# Designing a Minibinder Against a Bacterial SCP2 Domain-Containing Protein

The target is an SCP2 domain-containing protein from Bacteria.

Target sequence: MTTRIESPADTPPEVYQYWHKRWCEILSEEHREGILEAGLPGLSFTERVPDAPDGKGYFSYAFDAEGRLDFMEGEGRAVAEYASYEFGFRLLSDPNLDGAKHMEDGSFRIVSEPEHWARLMSLMPILRETCHRTIEEAEKKFDLELPKYW

Starting minibinder sequence: MSLFKKQLKAVLKAAKENPNVRKRMKKMYAEQQGIDIDDDEKLREEGKEKAKEMNANSGEDIDPDDPADVASVIAAMFFFGPEGLDELLKEAQ

Here is the predicted structure of the unmutated complex.
Amino acid sequence: MTTRIESPADTPPEVYQYWHKRWCEILSEEHREGILEAGLPGLSFTERVPDAPDGKGYFSYAFDAEGRLDFMEGEGRAVAEYASYEFGFRLLSDPNLDGAKHMEDGSFRIVSEPEHWARLMSLMPILRETCHRTIEEAEKKFDLELPKYW
Amino acid sequence: MSLFKKQLKAVLKAAKENPNVRKRMKKMYAEQQGIDIDDDEKLREEGKEKAKEMNANSGEDIDPDDPADVASVIAAMFFFGPEGLDELLKEAQ
Repeated sequence: MTTRIESPADTPPEVYQYWHKRWCEILSEEHREGILEAGLPGLSFTERVPDAPDGKGYFSYAFDAEGRLDFMEGEGRAVAEYASYEFGFRLLSDPNLDGAKHMEDGSFRIVSEPEHWARLMSLMPILRETCHRTIEEAEKKFDLELPKYW
Repeated sequence: MSLFKKQLKAVLKAAKENPNVRKRMKKMYAEQQGIDIDDDEKLREEGKEKAKEMNANSGEDIDPDDPADVASVIAAMFFFGPEGLDELLKEAQ
């Protein structure tokens, strides 16, 4: 019997860390050209989410000079706030969710560096497809069922 | 300058400076709106109409006959959504 996680925020911390790390690794290895083309090297970003599975209330990523993506400690330069971890996960993963319509209702707010967020959003199909792949990998690795909105 | 105006200028700048960013956002806009990606005239006309509205309503200095400027407006229409952009422009008046 496979454990089913009902909400993204209830993801066990080790599973959460795994899929976020794998997402970075796949983007760095397989999608470097898109990252370079979007002008993302050297930039960093933070998603503030009150209910992150590890209890920190945010997570951050940085692109190095070669366009490799990885976790970083503390907040990056470009900051956005999300109403919940679930909402942020849905914005990334659900191909039928129109994130722009939710910018006005307060579920998502750009705090800083909107130019950086525009560059990042230009890669959304890549970011989304990579997320789908890493969630499936995490399910297999940890023998559990994660929430999916695709 | 209002928060919206700063965000709008930043999005226009990101797309104008980077052909790959504006090309990708144009494609996503077309898919989101159900517009054939090969219907360049429809996309261009929508971007031109919005550029003129942005100049009139918020004091932007967009050239509706410059393809890069029009493409950057289409990127903003994707980023904010066409309805969201309209609401933000009304607030900037």

Every structure described here, and every verdict on binding drawn from one, comes from computation; nothing has been measured in the laboratory.

## Helix 1 beside P114 and E115

Step 1 takes the starting design as its template and combines A10F, V11Y and N20R. In the template, binder residues A10 and V11 lie on helix 1, where A10 packs against P114 and E115 of the target and V11 only grazes A118. N20, on helix 2, rests against the target's E37. The combination is predicted to be strongly deleterious, and the template stays as it was. The model no longer settles on a trustworthy placement, so no new contacts can be read. A likely contributor is size: phenylalanine and tyrosine are much bulkier than the alanine and valine they replace. The three mutations are not separated.

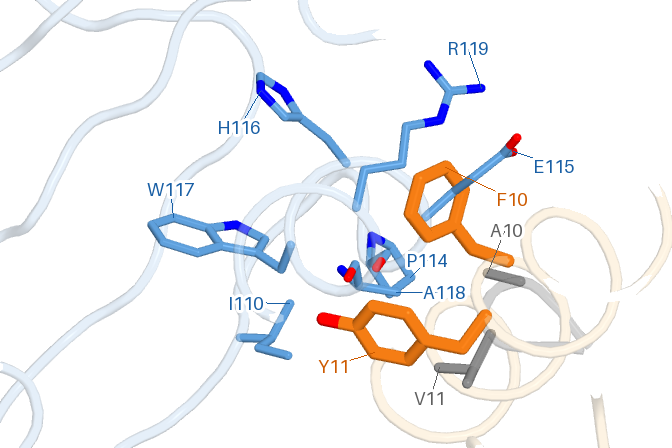
A10F and V11Y, with the variant laid onto the template's pose: old side chains gray, new ones orange, and target residues including P114, E115 and A118 blue. Only one of the repeated predictions is pictured each time, with dashes for its possible hydrogen bonds; a bond that most other predictions lack is treated as absent in the text.

Step 2 brings Q7L, E17Q and L88H to the same template. On helix 1, Q7 hydrogen-bonds to the backbone of the target's I110 and packs on P114, while E17 sits near E115, a residue of like charge. L88, on helix 5, just brushes E104. Together these mutations are predicted to be strongly deleterious, and the template is kept. The new L7 packs on M103 and I110, Q17 has only a slight touch with R119, and H88 hydrogen-bonds to the backbone of A100. Binder residue L3 also gains packing on M103 and I110, but A14 leaves E115, and V21 leaves R119 and S122. Leucine cannot replace glutamine's side-chain hydrogen bond, which may be part of the cost.

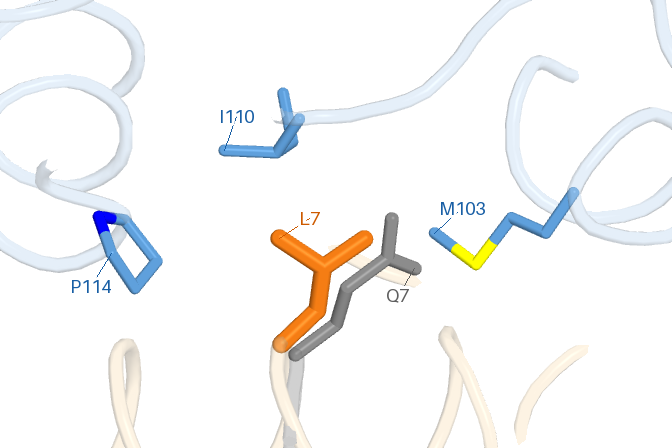
Q7L, with the old binder laid onto the new pose, beside target residues M103, I110 and P114.

Step 3 returns to helix 1 with Q7Y, A10N and A14N. Q7 holds the I110 backbone and P114, A10 packs on P114 and E115, and A14 packs on E115. For this set too, the prediction is strongly deleterious, and the template does not change. No reliable pose emerges from which to judge the new side chains. Asparagine is larger and more polar than alanine, so it may suit these close contacts poorly, though the effect cannot be divided among the three positions.

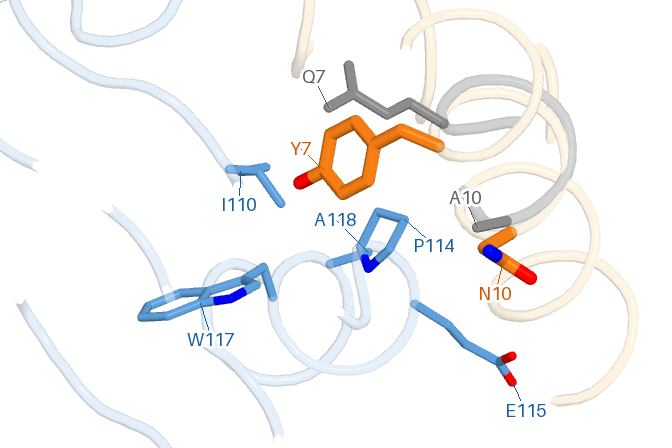
Q7Y and A10N, with the variant laid onto the template's pose, near target residues I110, P114 and E115.

## Helix 2 beside E37, A38 and S122

Step 4 joins A10L on helix 1 to R24H on helix 2 and F78L on helix 4. A10 has its packing on P114 and E115. R24 forms a salt bridge with the target's E37 and packs on S122 and L123, whereas F78 makes only marginal contact with A100. Predicted to be strongly deleterious, the trio is set aside. Its modelled placement is too uncertain to show what L10, H24 or L78 would touch. Histidine is shorter than arginine and often uncharged, so a weaker partnership with E37 is one plausible factor.

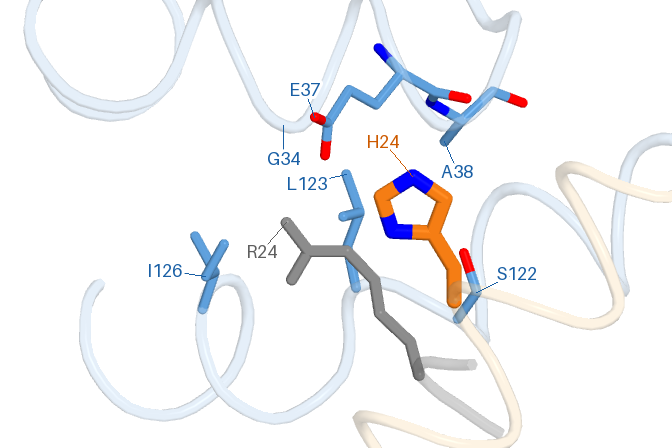
R24H beside target residues E37, A38, S122 and L123.

Step 5 pairs V21I with G59D. V21, on helix 2, packs on A38, R119 and S122 of the target; G59 lies in a loop without steady target contact. The pair is predicted to be strongly deleterious, so the template carries on unchanged. Yet I21 keeps the same packing partners, and D59 still has no steady contact. The only recorded loss is elsewhere, where Q7 no longer packs on P114. Isoleucine is slightly larger than valine, but these contacts do not explain so large a drop.

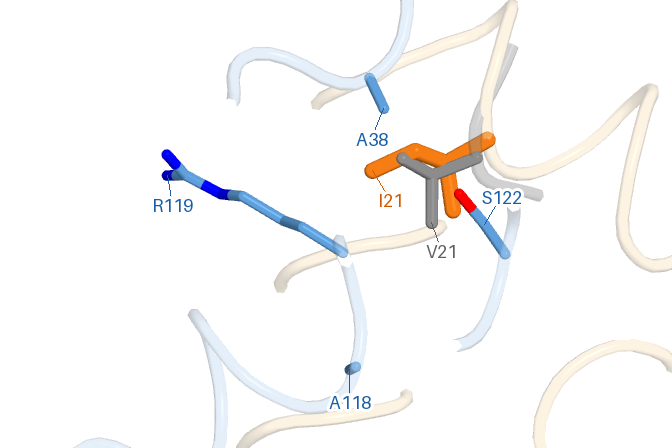
V21I beside target residues A38, A118, R119 and S122.

Step 6 tests A10I, N18S and F78M. A10 packs on P114 and E115 from helix 1. N18, in the loop between helices 1 and 2, hydrogen-bonds to the backbone of E37, and F78 on helix 4 touches A100 only lightly. The prediction is again strongly deleterious, leaving the template in place. Without a dependable pose, the fate of each contact is unknown. Isoleucine's extra bulk at position 10 may be hard to fit against P114 and E115, but the other two mutations could also contribute.

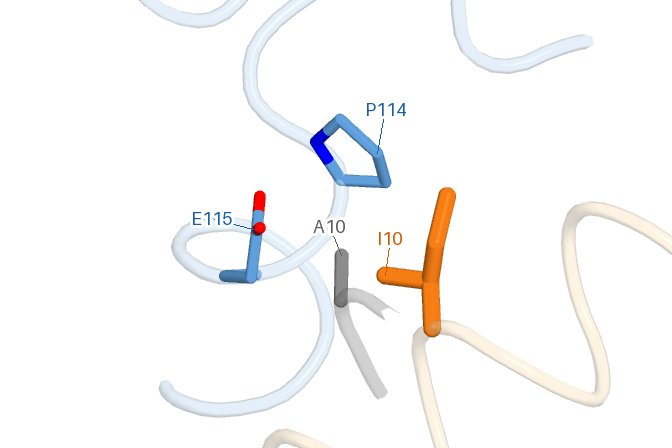
A10I beside target residues P114 and E115.

Step 7 combines K13I, A14G and V21F. On helix 1, K13 packs on E115 and forms a salt bridge with it, while A14 packs on the same residue. V21 packs on A38, R119 and S122 from helix 2. This combination, too, is predicted to be strongly deleterious and is not carried forward. The model gives no firm arrangement for the replacements. Isoleucine has no charge with which to pair with E115, a probable disadvantage, although the step does not isolate it from the changes at positions 14 and 21.

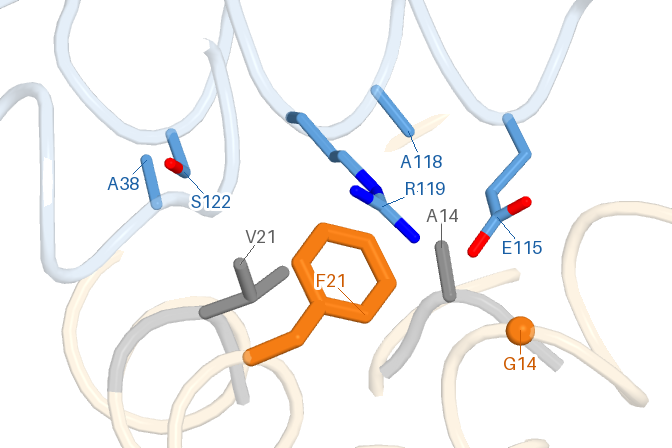
V21F and A14G near target residues A38, E115, R119 and S122.

## Helix 5 beside E104

Step 8 makes two changes on helix 5, G84S and A92L. G84 barely meets the target's E104, and A92 has no steady target contact. The pair is predicted to be beneficial, and the design carrying both becomes the new template. S84 now hydrogen-bonds to E104, while L92 still makes no steady contact. Elsewhere, E17 is no longer close to the like-charged E115, and M25 gives up its packing on A118. Serine offers a polar side chain where glycine has none, which probably helps beside E104, though A92L was not tested separately.

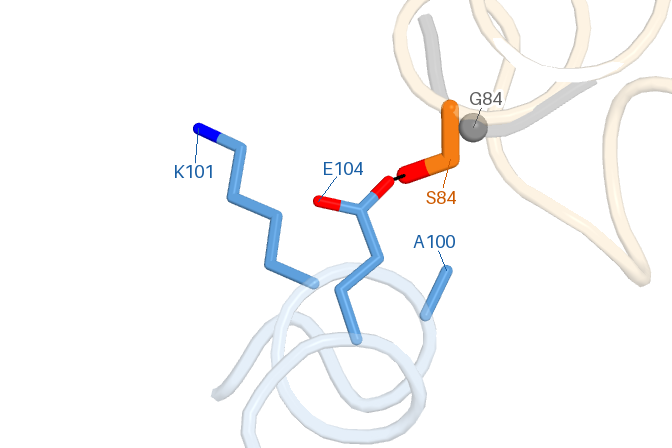
G84S beside target residues A100, K101 and E104.

## The stretch from M121 to P125

Step 9 starts from that new template and applies N18S, M28Q and E83Y. N18 hydrogen-bonds to the E37 backbone. M28, on helix 2, packs on S122 and P125, and E83, on helix 5, forms a salt bridge with the target's K101. The result is predicted to be strongly deleterious, and the template is retained. No settled pose is available for S18, Q28 or Y83. Serine is shorter than asparagine and may not reach the E37 backbone as well, but the step cannot assign the loss to any one mutation.

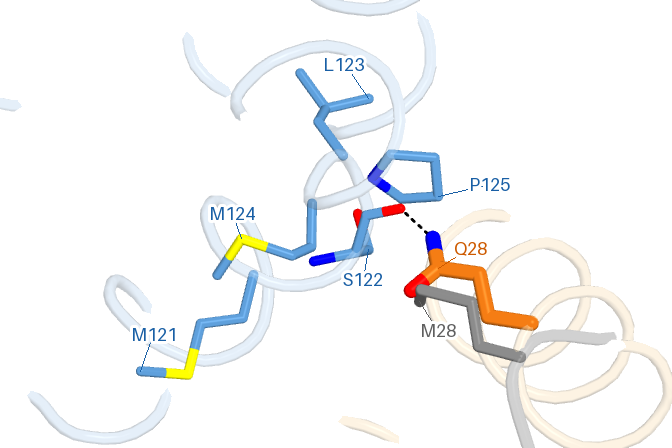
M28Q beside target residues M121, S122, M124 and P125.

Step 10 applies M28Q with N57V and I62V. M28 has its packing on S122 and P125, while N57 on helix 3 and I62 in a loop make no steady contact with the target. Here the prediction is beneficial, and all three mutations enter the template. Q28 hydrogen-bonds to the backbone of M121 and S122 and still packs on P125; V57 and V62 remain without steady contact. Glutamine's polar side chain can make hydrogen bonds that methionine's largely nonpolar one cannot readily supply. That makes M28Q the likeliest source of the gain, but not a proven one.

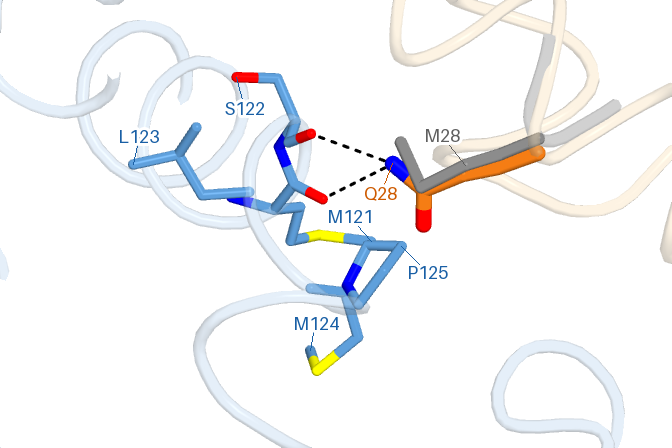
M28Q beside target residues M121, S122, L123 and P125.

Step 11 sets A10K, N18A and Q28Y on the updated template. A10 packs on P114 and E115, N18 hydrogen-bonds to the E37 backbone, and Q28 has its hydrogen bonds to the M121 and S122 backbone alongside packing on P125. The three are predicted to be strongly deleterious together, and none is adopted. Their contacts cannot be read from the unsettled model. Alanine's side chain cannot make the hydrogen bond that N18 makes to E37, a likely but unisolated part of the problem.

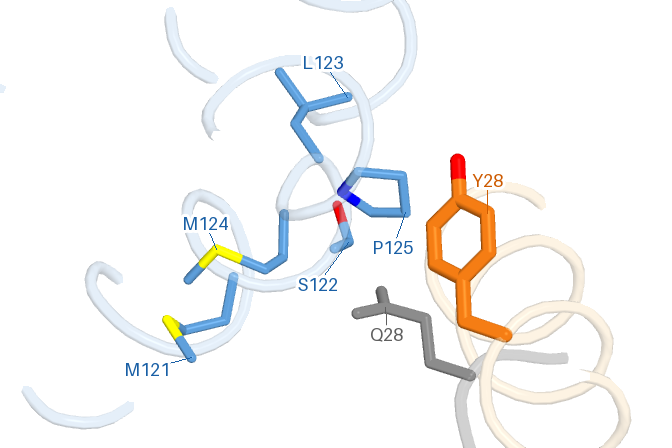
Q28Y beside target residues M121, S122, M124 and P125.

## Helix 1 and the loop beside E37

Step 12 pairs A14R with E83Q. A14 packs on the target's E115 from helix 1; E83, on helix 5, has no steady target contact in the current template. The pair is predicted to be deleterious, plainly though less severely than many of the earlier combinations, and the template stands. The binder adopts a different pose. R14 now hydrogen-bonds to the backbone of the target's A9 and P53, forms a salt bridge with D10, and packs on D51 and P53, while Q83 has no steady contact. Arginine's long, positively charged side chain may favor this acidic neighborhood over the original site.

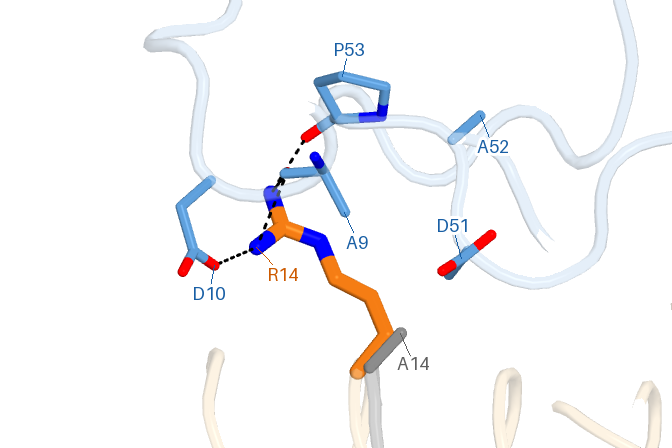
A14R, with the old binder laid onto the new pose, near target residues A9, D10, D51 and P53.

Step 13 couples Q7A on helix 1 with M25L on helix 2. Q7 hydrogen-bonds to the I110 backbone and packs on P114, and M25 packs on S122. The pair is predicted to be neutral and is not carried forward. A7 keeps the packing on P114 without the hydrogen bond, L25 packs on M121 as well as S122, and V11 gains packing on P114. The added nonpolar contacts may offset the missing hydrogen bond.

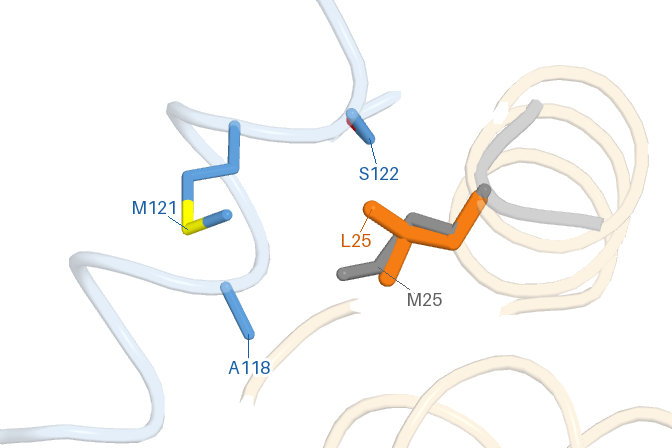
M25L beside target residues A118, M121 and S122.

Step 14 introduces N18Q and E83K. N18 hydrogen-bonds to the E37 backbone from its loop, while E83 on helix 5 has no steady contact. Strongly deleterious is the prediction, and the template remains in force. Q18 merely skims R119, and K83 makes no steady contact. F80 gains packing on M103 and S84 on A100, but neither gain rescues the design. Glutamine is longer than asparagine, so the altered reach may disfavor the E37 interaction; E83K remains a possible contributor.

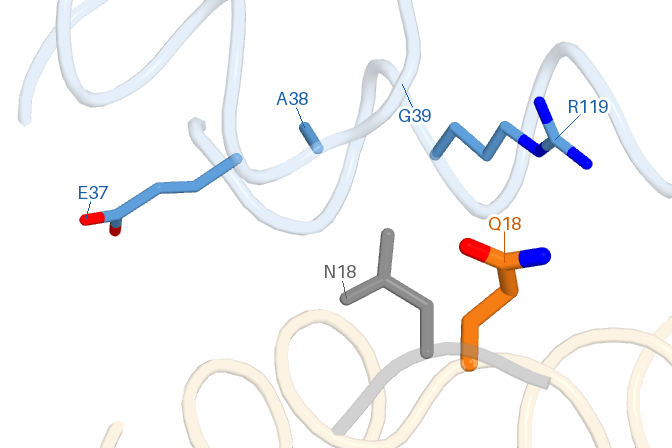
N18Q beside target residues E37, A38, G39 and R119.

## Surfaces away from the target and the core of the contact

Step 15 changes P19E on helix 2, E45K on helix 3 and L88G on helix 5. None of the original residues has steady target contact in the template. The set is predicted to be neutral, and the template is not replaced. The new residues make no steady contact either, although S84 no longer packs on E104. The small effect is consistent with changes away from the main contacts.

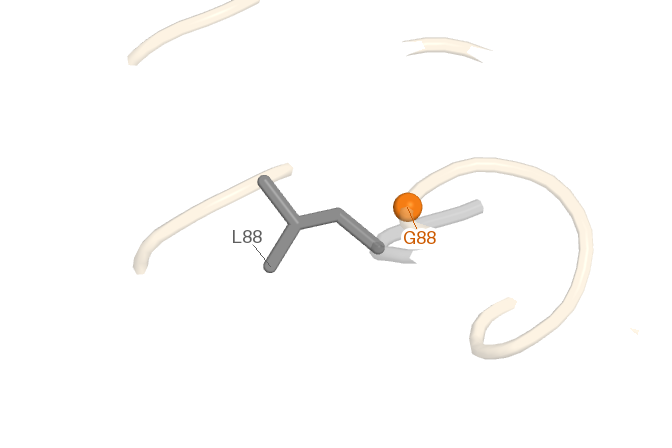
L88G on the binder, with no target residue close enough to be drawn.

Step 16 combines A10H on helix 1 with V21L on helix 2. A10 packs on P114 and E115, and V21 packs on A38, R119 and S122. Both mutations are left out of the template, since the pair is predicted to be strongly deleterious. The modelled complex is too uncertain to define new contacts. Both replacements are larger than the original residues, which may strain a close fit, but their separate effects are unknown.

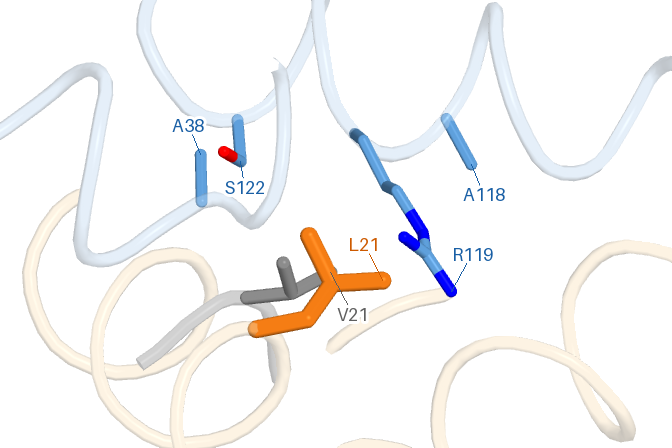
V21L beside target residues A38, A118, R119 and S122.

Step 17 brings together N20E and Q28M on helix 2 and F79Y on helix 4. N20 packs on E37; Q28 hydrogen-bonds to the M121 and S122 backbone and packs on P125; F79 packs on W117, A118 and M121. The combination is predicted to be strongly deleterious, and the template is preserved. E20 still packs on E37 but places like charges close together, a likely penalty. M28 packs on S122 and P125 without the hydrogen bonds, and Y79 keeps A118 and M121 but not W117. Elsewhere, K13 gains packing on E115 and N18 a hydrogen bond to the A38 backbone, whereas Q7 leaves P114 and S84 stops packing on E104.

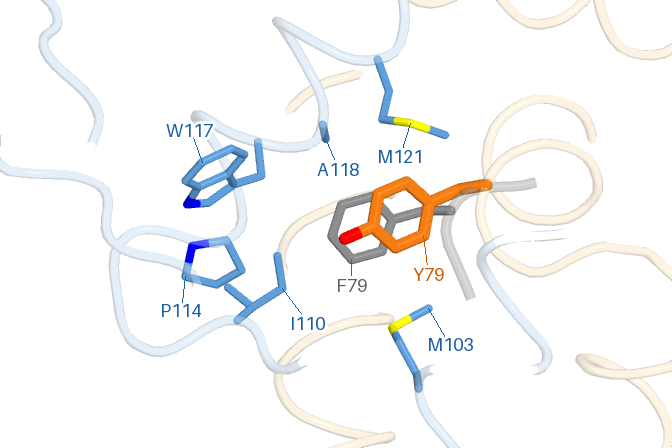
F79Y beside target residues W117, A118 and M121.

## The resulting interface

The best design overall is the template formed at step 10. It carries G84S, A92L, M28Q, N57V and I62V and is predicted to bind better than the starting design.

Final minibinder sequence: MSLFKKQLKAVLKAAKENPNVRKRMKKQYAEQQGIDIDDDEKLREEGKEKAKEMNAVSGEDVDPDDPADVASVIAAMFFFGPESLDELLKELQ

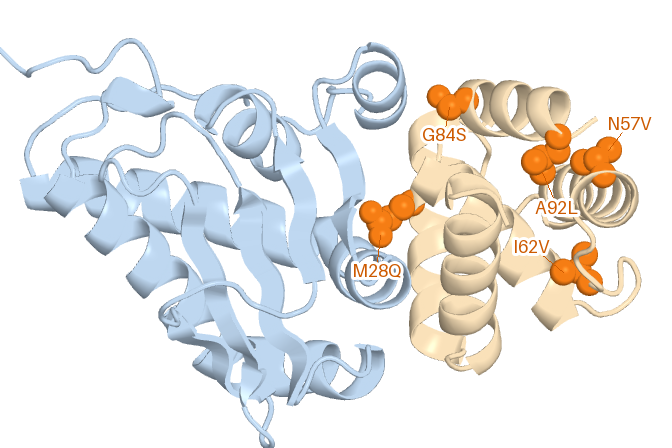
The whole final complex, with the target pale blue, the binder pale orange, and the side chains that differ from the starting design shown as orange spheres.

## What this target wants from a binder

Along helix 1, the predictions favor small residues at positions 10 and 14, facing P114 and E115. Larger nonpolar, polar and charged replacements at A10 all occur in strongly deleterious combinations; at A14, asparagine, glycine and arginine also fare poorly. None of these mutations was tested alone, so the pattern is suggestive. K13 offers a positive charge suited to E115. Q7 can hydrogen-bond to the I110 backbone, but the neutral Q7A and M25L pair suggests that this bond is not indispensable.

Around E37, the predictions favor keeping N18, whose side chain reaches the target backbone; serine, alanine and glutamine all appear in unsuccessful combinations. R24 supplies a matching positive charge, while a negative charge at position 20 is best avoided. V21 fits beside A38, R119 and S122, and isoleucine, leucine and phenylalanine offer no predicted advantage there. The evidence against isoleucine is the most direct, because its companion G59D touches nothing, yet the contacts do not show why it fares badly.

At position 28, a polar side chain able to hydrogen-bond to the M121 and S122 backbone while packing on P125 looks favorable. F79 gives an aromatic, nonpolar surface to W117, A118 and M121. Near E104, a small polar residue such as S84 is favored over glycine, with the reservation that A92L arrived alongside it. Positions without steady target contact appear more forgiving, as step 15 suggests, but they offer little direct means of improving the interface.